The target is an HD domain-containing protein from an unclassified Bradyrhizobium, and the sequence used here may be just one domain of it. Its binding site is mostly helical, a stretch of nonpolar side chains with charged and polar residues among and around them.

Target sequence: MLTVVDADFLVKQYLGDTPRANHSRFVAHIMRELAPTFSASADLWEVVGLCHDLDYFHTSNNWSQHGLVTVSWLGDNIPVEAQHAIAAHDHRTGVQADTALADVLKTADAVAVIDERLGRAAILDADRTDSYAALRRQLG

The starting design is an 80-residue helical minibinder: MEPSKRQKTVLKFVKKVAKFLNKKKEELAETGGDSSEIIDAFDFLISTFERVSGYLSSHDFIEFIKSIFKNEDFQDFLEQ

Backbone model:
Amino acid sequence: MLTVVDADFLVKQYLGDTPRANHSRFVAHIMRELAPTFSASADLWEVVGLCHDLDYFHTSNNWSQHGLVTVSWLGDNIPVEAQHAIAAHDHRTGVQADTALADVLKTADAVAVIDERLGRAAILDADRTDSYAALRRQLG
Amino acid sequence: MEPSKRQKTVLKFVKKVAKFLNKKKEELAETGGDSSEIIDAFDFLISTFERVSGYLSSHDFIEFIKSIFKNEDFQDFLEQ
Repeated sequence: MLTVVDADFLVKQYLGDTPRANHSRFVAHIMRELAPTFSASADLWEVVGLCHDLDYFHTSNNWSQHGLVTVSWLGDNIPVEAQHAIAAHDHRTGVQADTALADVLKTADAVAVIDERLGRAAILDADRTDSYAALRRQLG
Repeated sequence: MEPSKRQKTVLKFVKKVAKFLNKKKEELAETGGDSSEIIDAFDFLISTFERVSGYLSSHDFIEFIKSIFKNEDFQDFLEQ
């Protein structure tokens, strides 16, 4: 089973030093913070967040495979529930998100997209500027 | 089935979140430019909040929303 350290290495390897890597780490942080509310493994949920977009650049011309390629790369190194959540996180795969893990992953992903865009548009996100800066400082 | 007091509170809270997210979506559309990814993210949040509310108590769902939205004005809106 992948550890958080293993997953972070994969983020560096597949996503490099790009905004998509930062996005994945932000999703992972949200997932880890939310896991106790569902009595779930914080380490597993963080791994799922880190890994959910590993195939982003590989699937840029075939978004219906986005998430499925990641699952094929990771295989049995993540539990079946995590495989399902990553496959389901993009609706274009046709895999139905019908578990807490899958729905929370989609939620964290959407929150991260909104924060990334609104945090850079001061007019559109003035209300969150101080909170966003504090969160980004904690993430490093 | 009869909605319990807790179910009514959760439904009202979900509707407030959806109303807030739709307002932000409309404001983004008015600023022009290509906002399709952000608009899709808002639509995703609206659809997933209802599903997530089914997994949690009303208190835990409110805390879930507060923990992922650290915008002070949004949290004030949710507490009204």

Every structure and outcome here reflects a computed picture of the interface, with nothing measured in a lab.

At the start, binder helix 2 supplies most of the contacts. Its A41, F42 and L45 lie along the target helix that runs from T107 to I114, while its E37 and R51 form salt bridges with target R117 and D103, respectively. From binder helix 3, F64 and I68 reach target L34 and nearby side chains.

The first variant carries F64L, and predicted affinity decreases relative to the start. The binder's F64 ring, on helix 3, rests against target L34, F38, V104 and T107. With leucine there, the binder cannot be placed reliably, so the new contacts are unknown. The smaller side chain may be unable to span this largely nonpolar patch.

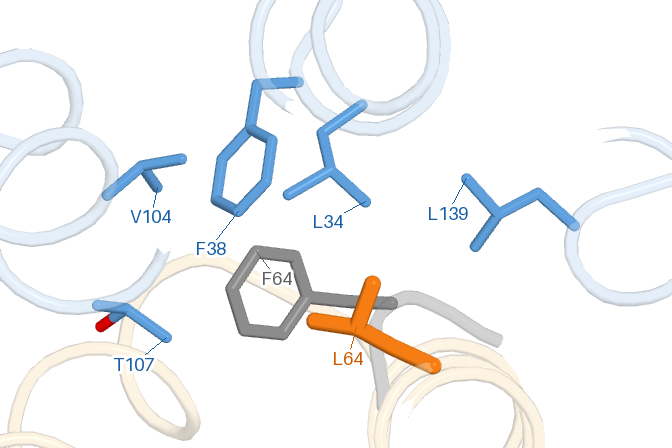
F64L beside target L34, F38, V104 and T107, with the old side chain in gray, the new one in orange and target residues in blue. Each close-up shows one of several predicted models, with close polar atoms joined by dashes; a bond that most other predictions lack is treated as absent in the text.

With I65L+S67I+I68L, all on helix 3, predicted affinity increases. Binder S67 only grazes target L34, whereas I67 sits against both E33 and L34. Binder residue 68 keeps target V111 and trades L34 for T107, and residue 65 has no stable contact before or after. The binder also shifts, and its E37 gains a salt bridge with target R20. Extra nonpolar contact at 67 may help, but no mutation is tested alone. All three are carried forward.

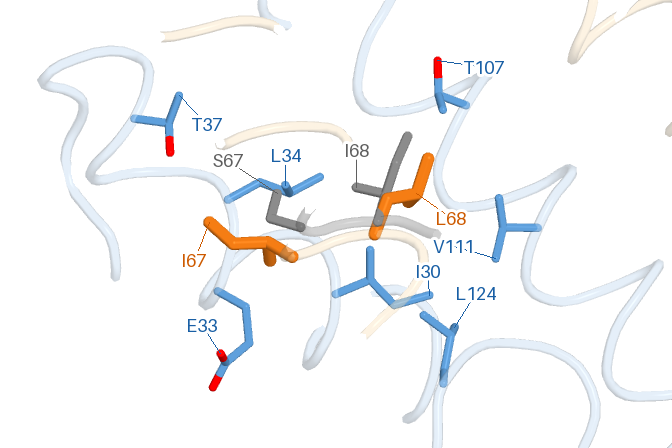
S67I and I68L with target E33, L34, T107 and V111.

V52K sharply decreases predicted affinity compared with the best design so far. On helix 2, binder V52 nestles against target F38 and D103, and the lysine variant has no dependable binding pose. Although an aspartate is close by, a long, charged side chain probably fits poorly in the space beside the aromatic ring.

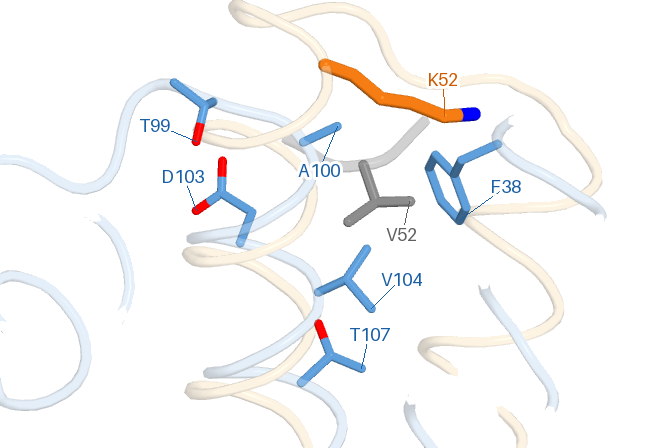
V52K, overlaid on the earlier design's pose, near target F38, A100, D103 and V104.

For Y55F+F64E+L68V, the decrease in predicted affinity is large. No pose can be trusted, leaving only the old contacts as a guide. Binder Y55 loses the hydroxyl suited to its hydrogen bond with target D103, F64E brings a charge to where the ring meets target L34 and F38, and L68V shortens a side chain touching target T107 and V111. Any of these could contribute.

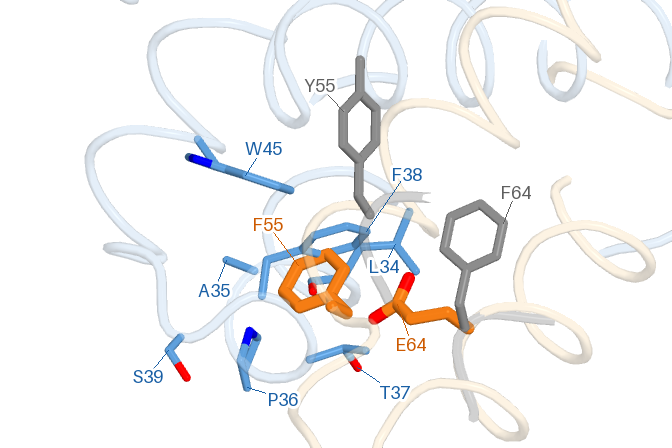
Y55F and F64E, overlaid on the earlier design's pose, with target L34, T37 and F38.

F44S, on helix 2, increases predicted affinity. The phenylalanine leans on target H91, while the serine just brushes K106 and A110. Elsewhere, binder R6 and T9 on helix 1 reach target L139 and L135, and binder T48 gains target D103, though binder F49 and F64 leave target T107. The benefit may come from how the rest of the binder settles. F44S joins the best design so far.

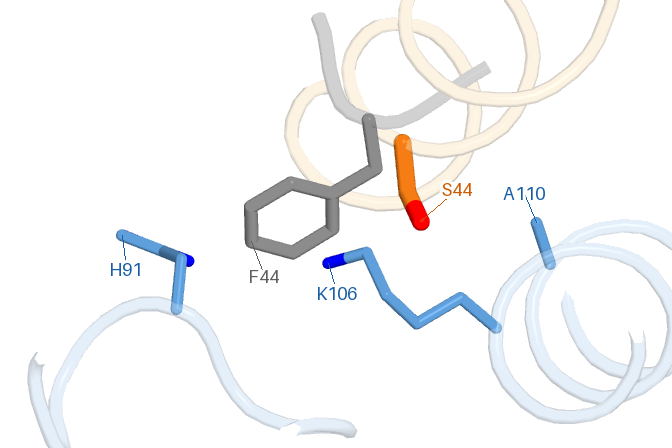
F44S with target H91, K106 and A110.

Predicted affinity decreases with R6L+F20L+V52A. On helix 1, binder residue 6 lets go of target L139, while L20 keeps the phenylalanine's contacts with target D125 and R128. Binder A52 no longer reaches target F38 or D103, and nearby binder Y55 and L56 lose some packing too. A loosened end of helix 2 is a plausible cause, but the mutations cannot be separated.

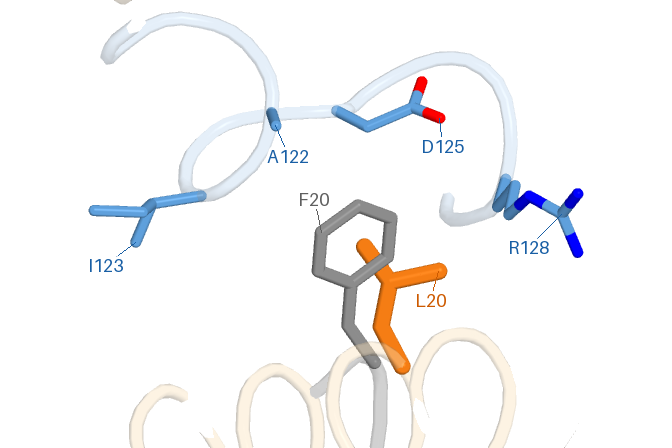
F20L with target A122, I123, D125 and R128.

L45Q leaves predicted affinity about the same. Binder L45, in the middle of helix 2, touches target T107 and V111, whereas the polar glutamine finds no lasting partner. The binder moves, so that its K24, E27 and L28 meet target I114, L118 and R117 as its R6 and T9 lose contacts. These gains and losses may cancel out, and the leucine stays.

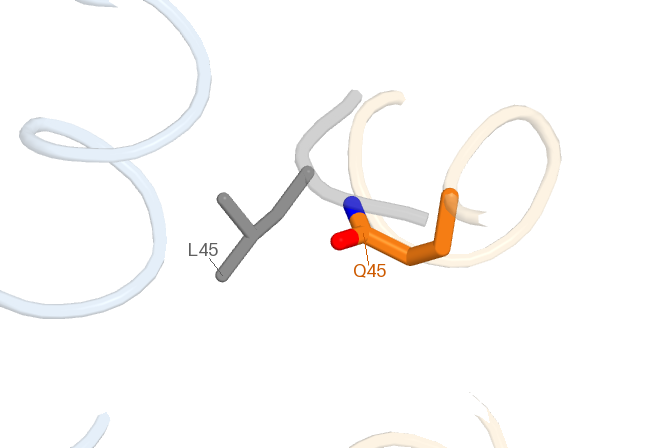
L45Q, with the old binder overlaid on the new pose and no target residue near enough to draw.

With V52Y, predicted affinity decreases steeply. The tyrosine still contacts target F38 and D103 and adds a hydrogen bond to the backbone of A100. However, binder T48, R51 and F20 lose their packing against target K106, D103 and D125, respectively. The large ring seems to disturb the surrounding fit by more than a hydrogen bond can repay.

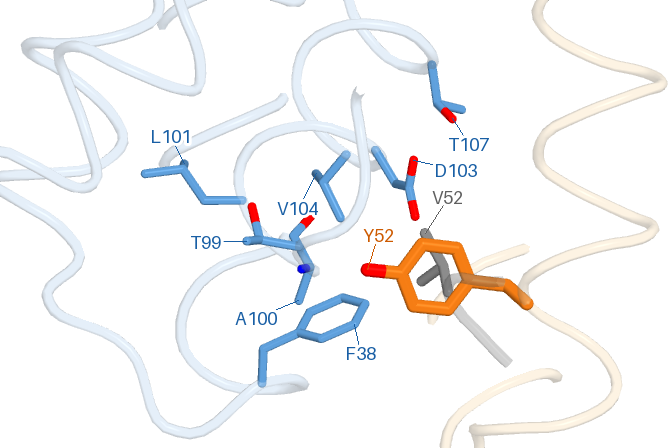
V52Y among target F38, A100, D103 and V104.

S44Y+D73W+F77L makes little difference to predicted affinity. Unlike the serine, binder Y44 hydrogen-bonds to target H91 and to the backbone at H89 and H91, and it lies against K106. On helix 4, two previously unengaged binder positions find partners: W73 meets target R120 and I123, and L77 meets target L124. Binder V52 loses target D103, but the contacts do not explain why so many additions bring no gain. None of these mutations is kept.

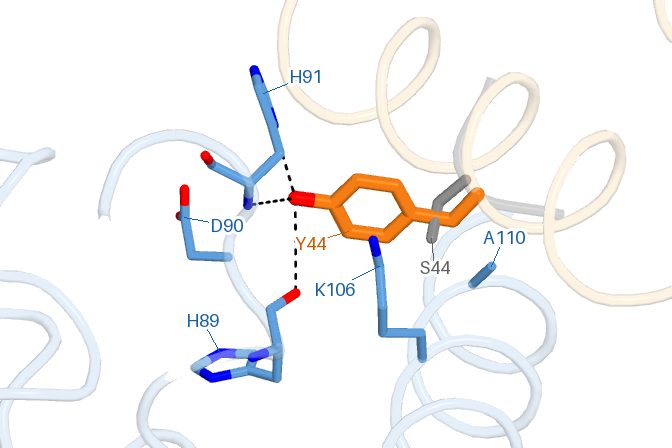
S44Y with target H89, H91 and K106.

The F42W variant shows a decrease in predicted affinity. Binder F42, on helix 2, covers target I114 and L118, while tryptophan holds only I114. Binder I38, a turn away, loses target V113, and binder F20 loses target D125. The bigger ring probably sits less neatly on this aliphatic surface, and a salt bridge gained between binder K70 and target E33 does not appear to compensate.

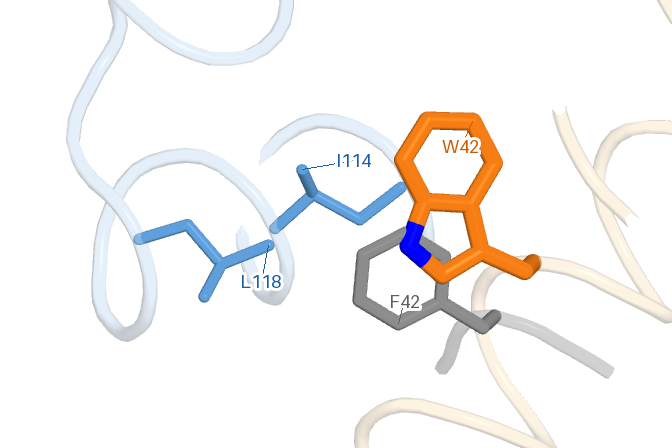
F42W with target I114 and L118.

T48I decreases predicted affinity. Both side chains at this helix 2 position pack against target D103 and K106, but only threonine has a hydroxyl to hydrogen-bond with target T107. Losing that bond is the likeliest cost, although binder R6 and V52 also give up contacts with target L139 and D103.

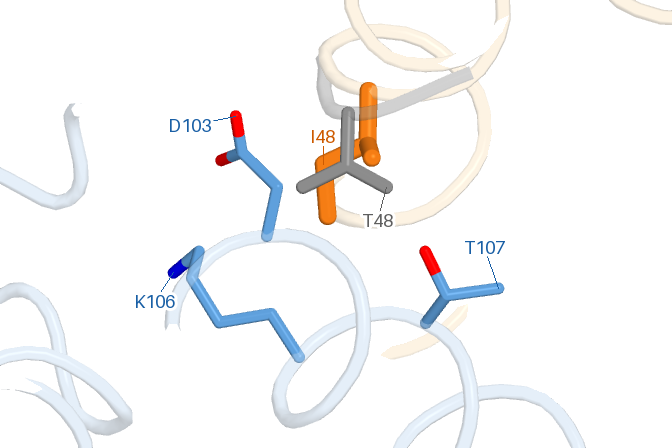
T48I with target D103, K106 and T107.

When L68P is introduced into helix 3, predicted affinity decreases. The proline retains target V111 but not T107, the pose changes, and binder V52 comes away from target F38. Proline lacks the backbone hydrogen that a helix relies on, so local distortion may add to the lost packing.

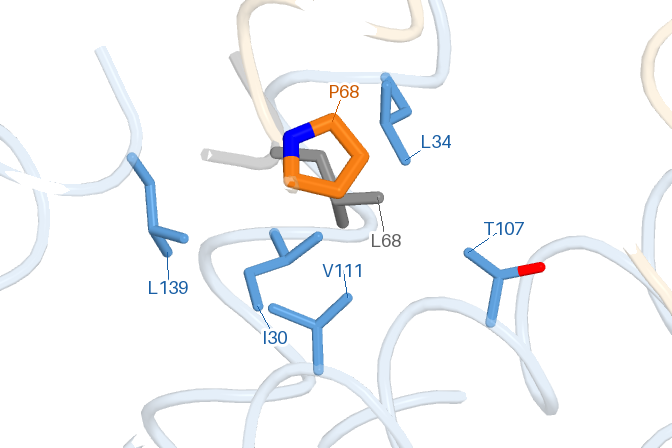
L68P near target I30, L34, T107 and V111.

Predicted affinity decreases for E37S. Near the start of helix 2, binder E37 forms salt bridges with target R20 and R117 and touches V113. The short, neutral serine only skims R117, which suggests that this pair of arginines favors a negative charge with enough reach.

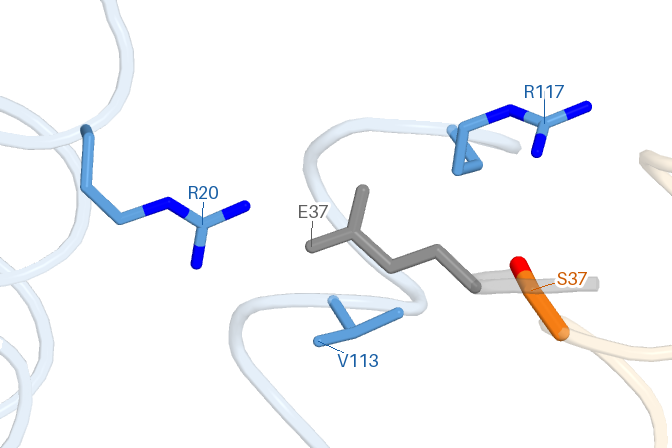
E37S with target R20, V113 and R117.

K70Y brings an increase in predicted affinity. Binder K70, on helix 3, sits close to the like charge of target R120, whereas the tyrosine packs against target L124, T129 and Y132. On helix 1, binder V17 gains target L124, and binder F20 and L21 gain target I123, although binder T9 and L68 lose some contacts. Relief of repulsion and new aromatic packing probably both help. This variant becomes the best design so far.

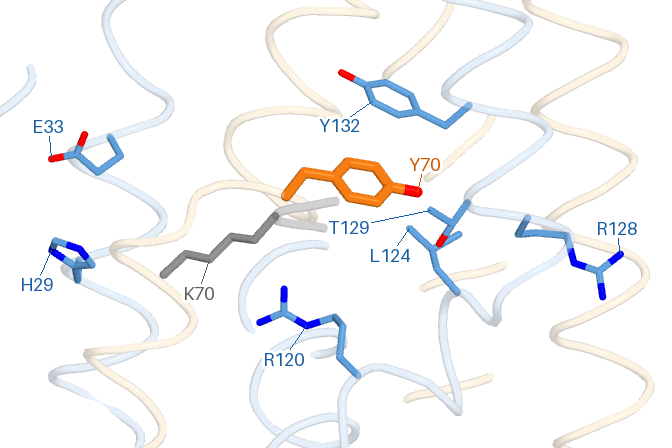
K70Y with target R120, L124, T129 and Y132.

With I38L, predicted affinity is essentially unchanged. On helix 2, leucine keeps the isoleucine's contacts with target I114, R117 and L118 but drops V113, and binder R51 loses its hydrogen bond to the backbone of target A97. The position appears to accept either aliphatic shape, and isoleucine is retained.

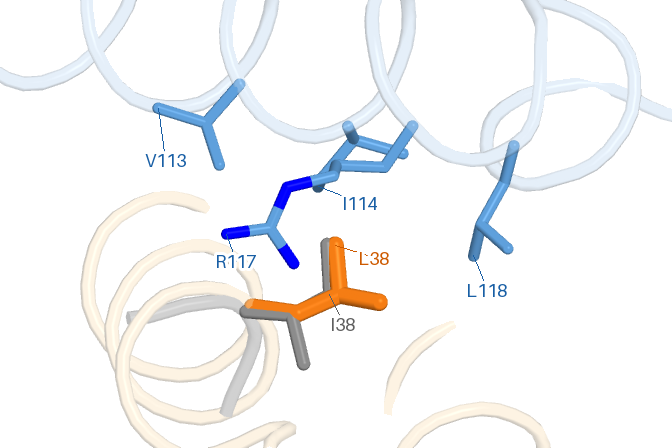
I38L with target V113, I114, R117 and L118.

T48N produces a large decrease in predicted affinity. Asparagine keeps only target K106, losing both the packing against D103 and the hydrogen bond to T107. Binder T9, V17 and L21 also lose contacts along helix 1. Polarity alone seems insufficient here: threonine offers both fit and a hydrogen bond, isoleucine preserves the fit, and asparagine fully preserves neither.

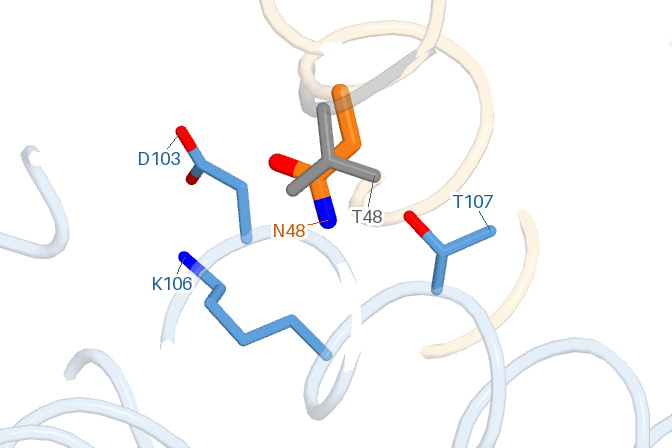
T48N with target D103, K106 and T107.

Predicted affinity holds roughly steady with L28V. Binder L28, on helix 1, rests on target L118, which the shorter valine hardly reaches. Binder M1 and K16 also lose target L139 and S131, so these contacts probably contribute little. The mutation is not carried forward.

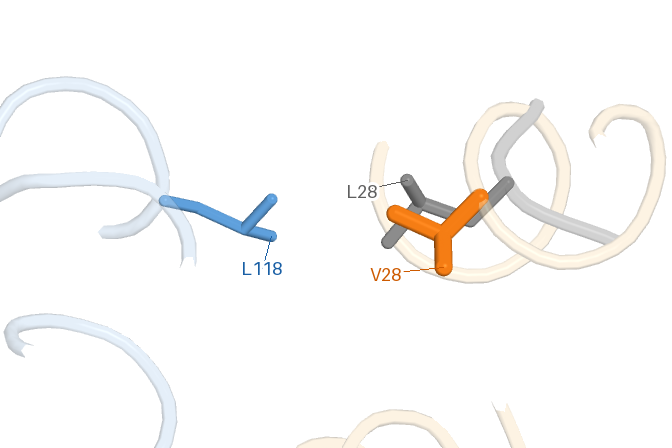
L28V with target L118.

The best design overall is the K70Y variant, which carries F44S+I65L+S67I+I68L+K70Y. Its predicted affinity is far higher than that of the starting design, and its interface is modelled with confidence.

Final sequence: MEPSKRQKTVLKFVKKVAKFLNKKKEELAETGGDSSEIIDAFDSLISTFERVSGYLSSHDFIEFLKILFYNEDFQDFLEQ

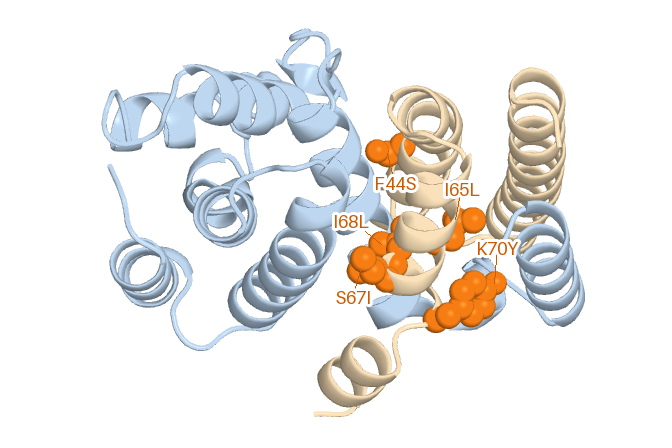
The whole final complex, with the target in pale blue, the binder in pale orange and side chains that differ from the start as orange spheres.

Against this target, the predictions favor a binder whose helix 2 is closely matched in size and chemistry. That means glutamate at 37 near target R20 and R117, isoleucine or leucine at 38 and phenylalanine at 42 over target I114 and L118, threonine at 48 to hydrogen-bond with target T107, and a compact valine at 52 beside target F38. Serine is preferred to phenylalanine at 44. On helix 3, they favor phenylalanine at 64 against target L34 and F38, the combination of binder L65, I67 and L68, and tyrosine at 70 against target L124, T129 and Y132. Binder positions 28 and 45 tolerate the replacements tried.

The predictions argue against lysine or a bulky ring at 52, replacing the threonine at 48, removing the charge at 37, enlarging the ring at 42, giving up the ring at 64, proline at 68, and a positive charge next to target R120. Extra contacts alone do not reliably increase predicted affinity, especially when they come at the expense of the fit around binder positions 48 and 52.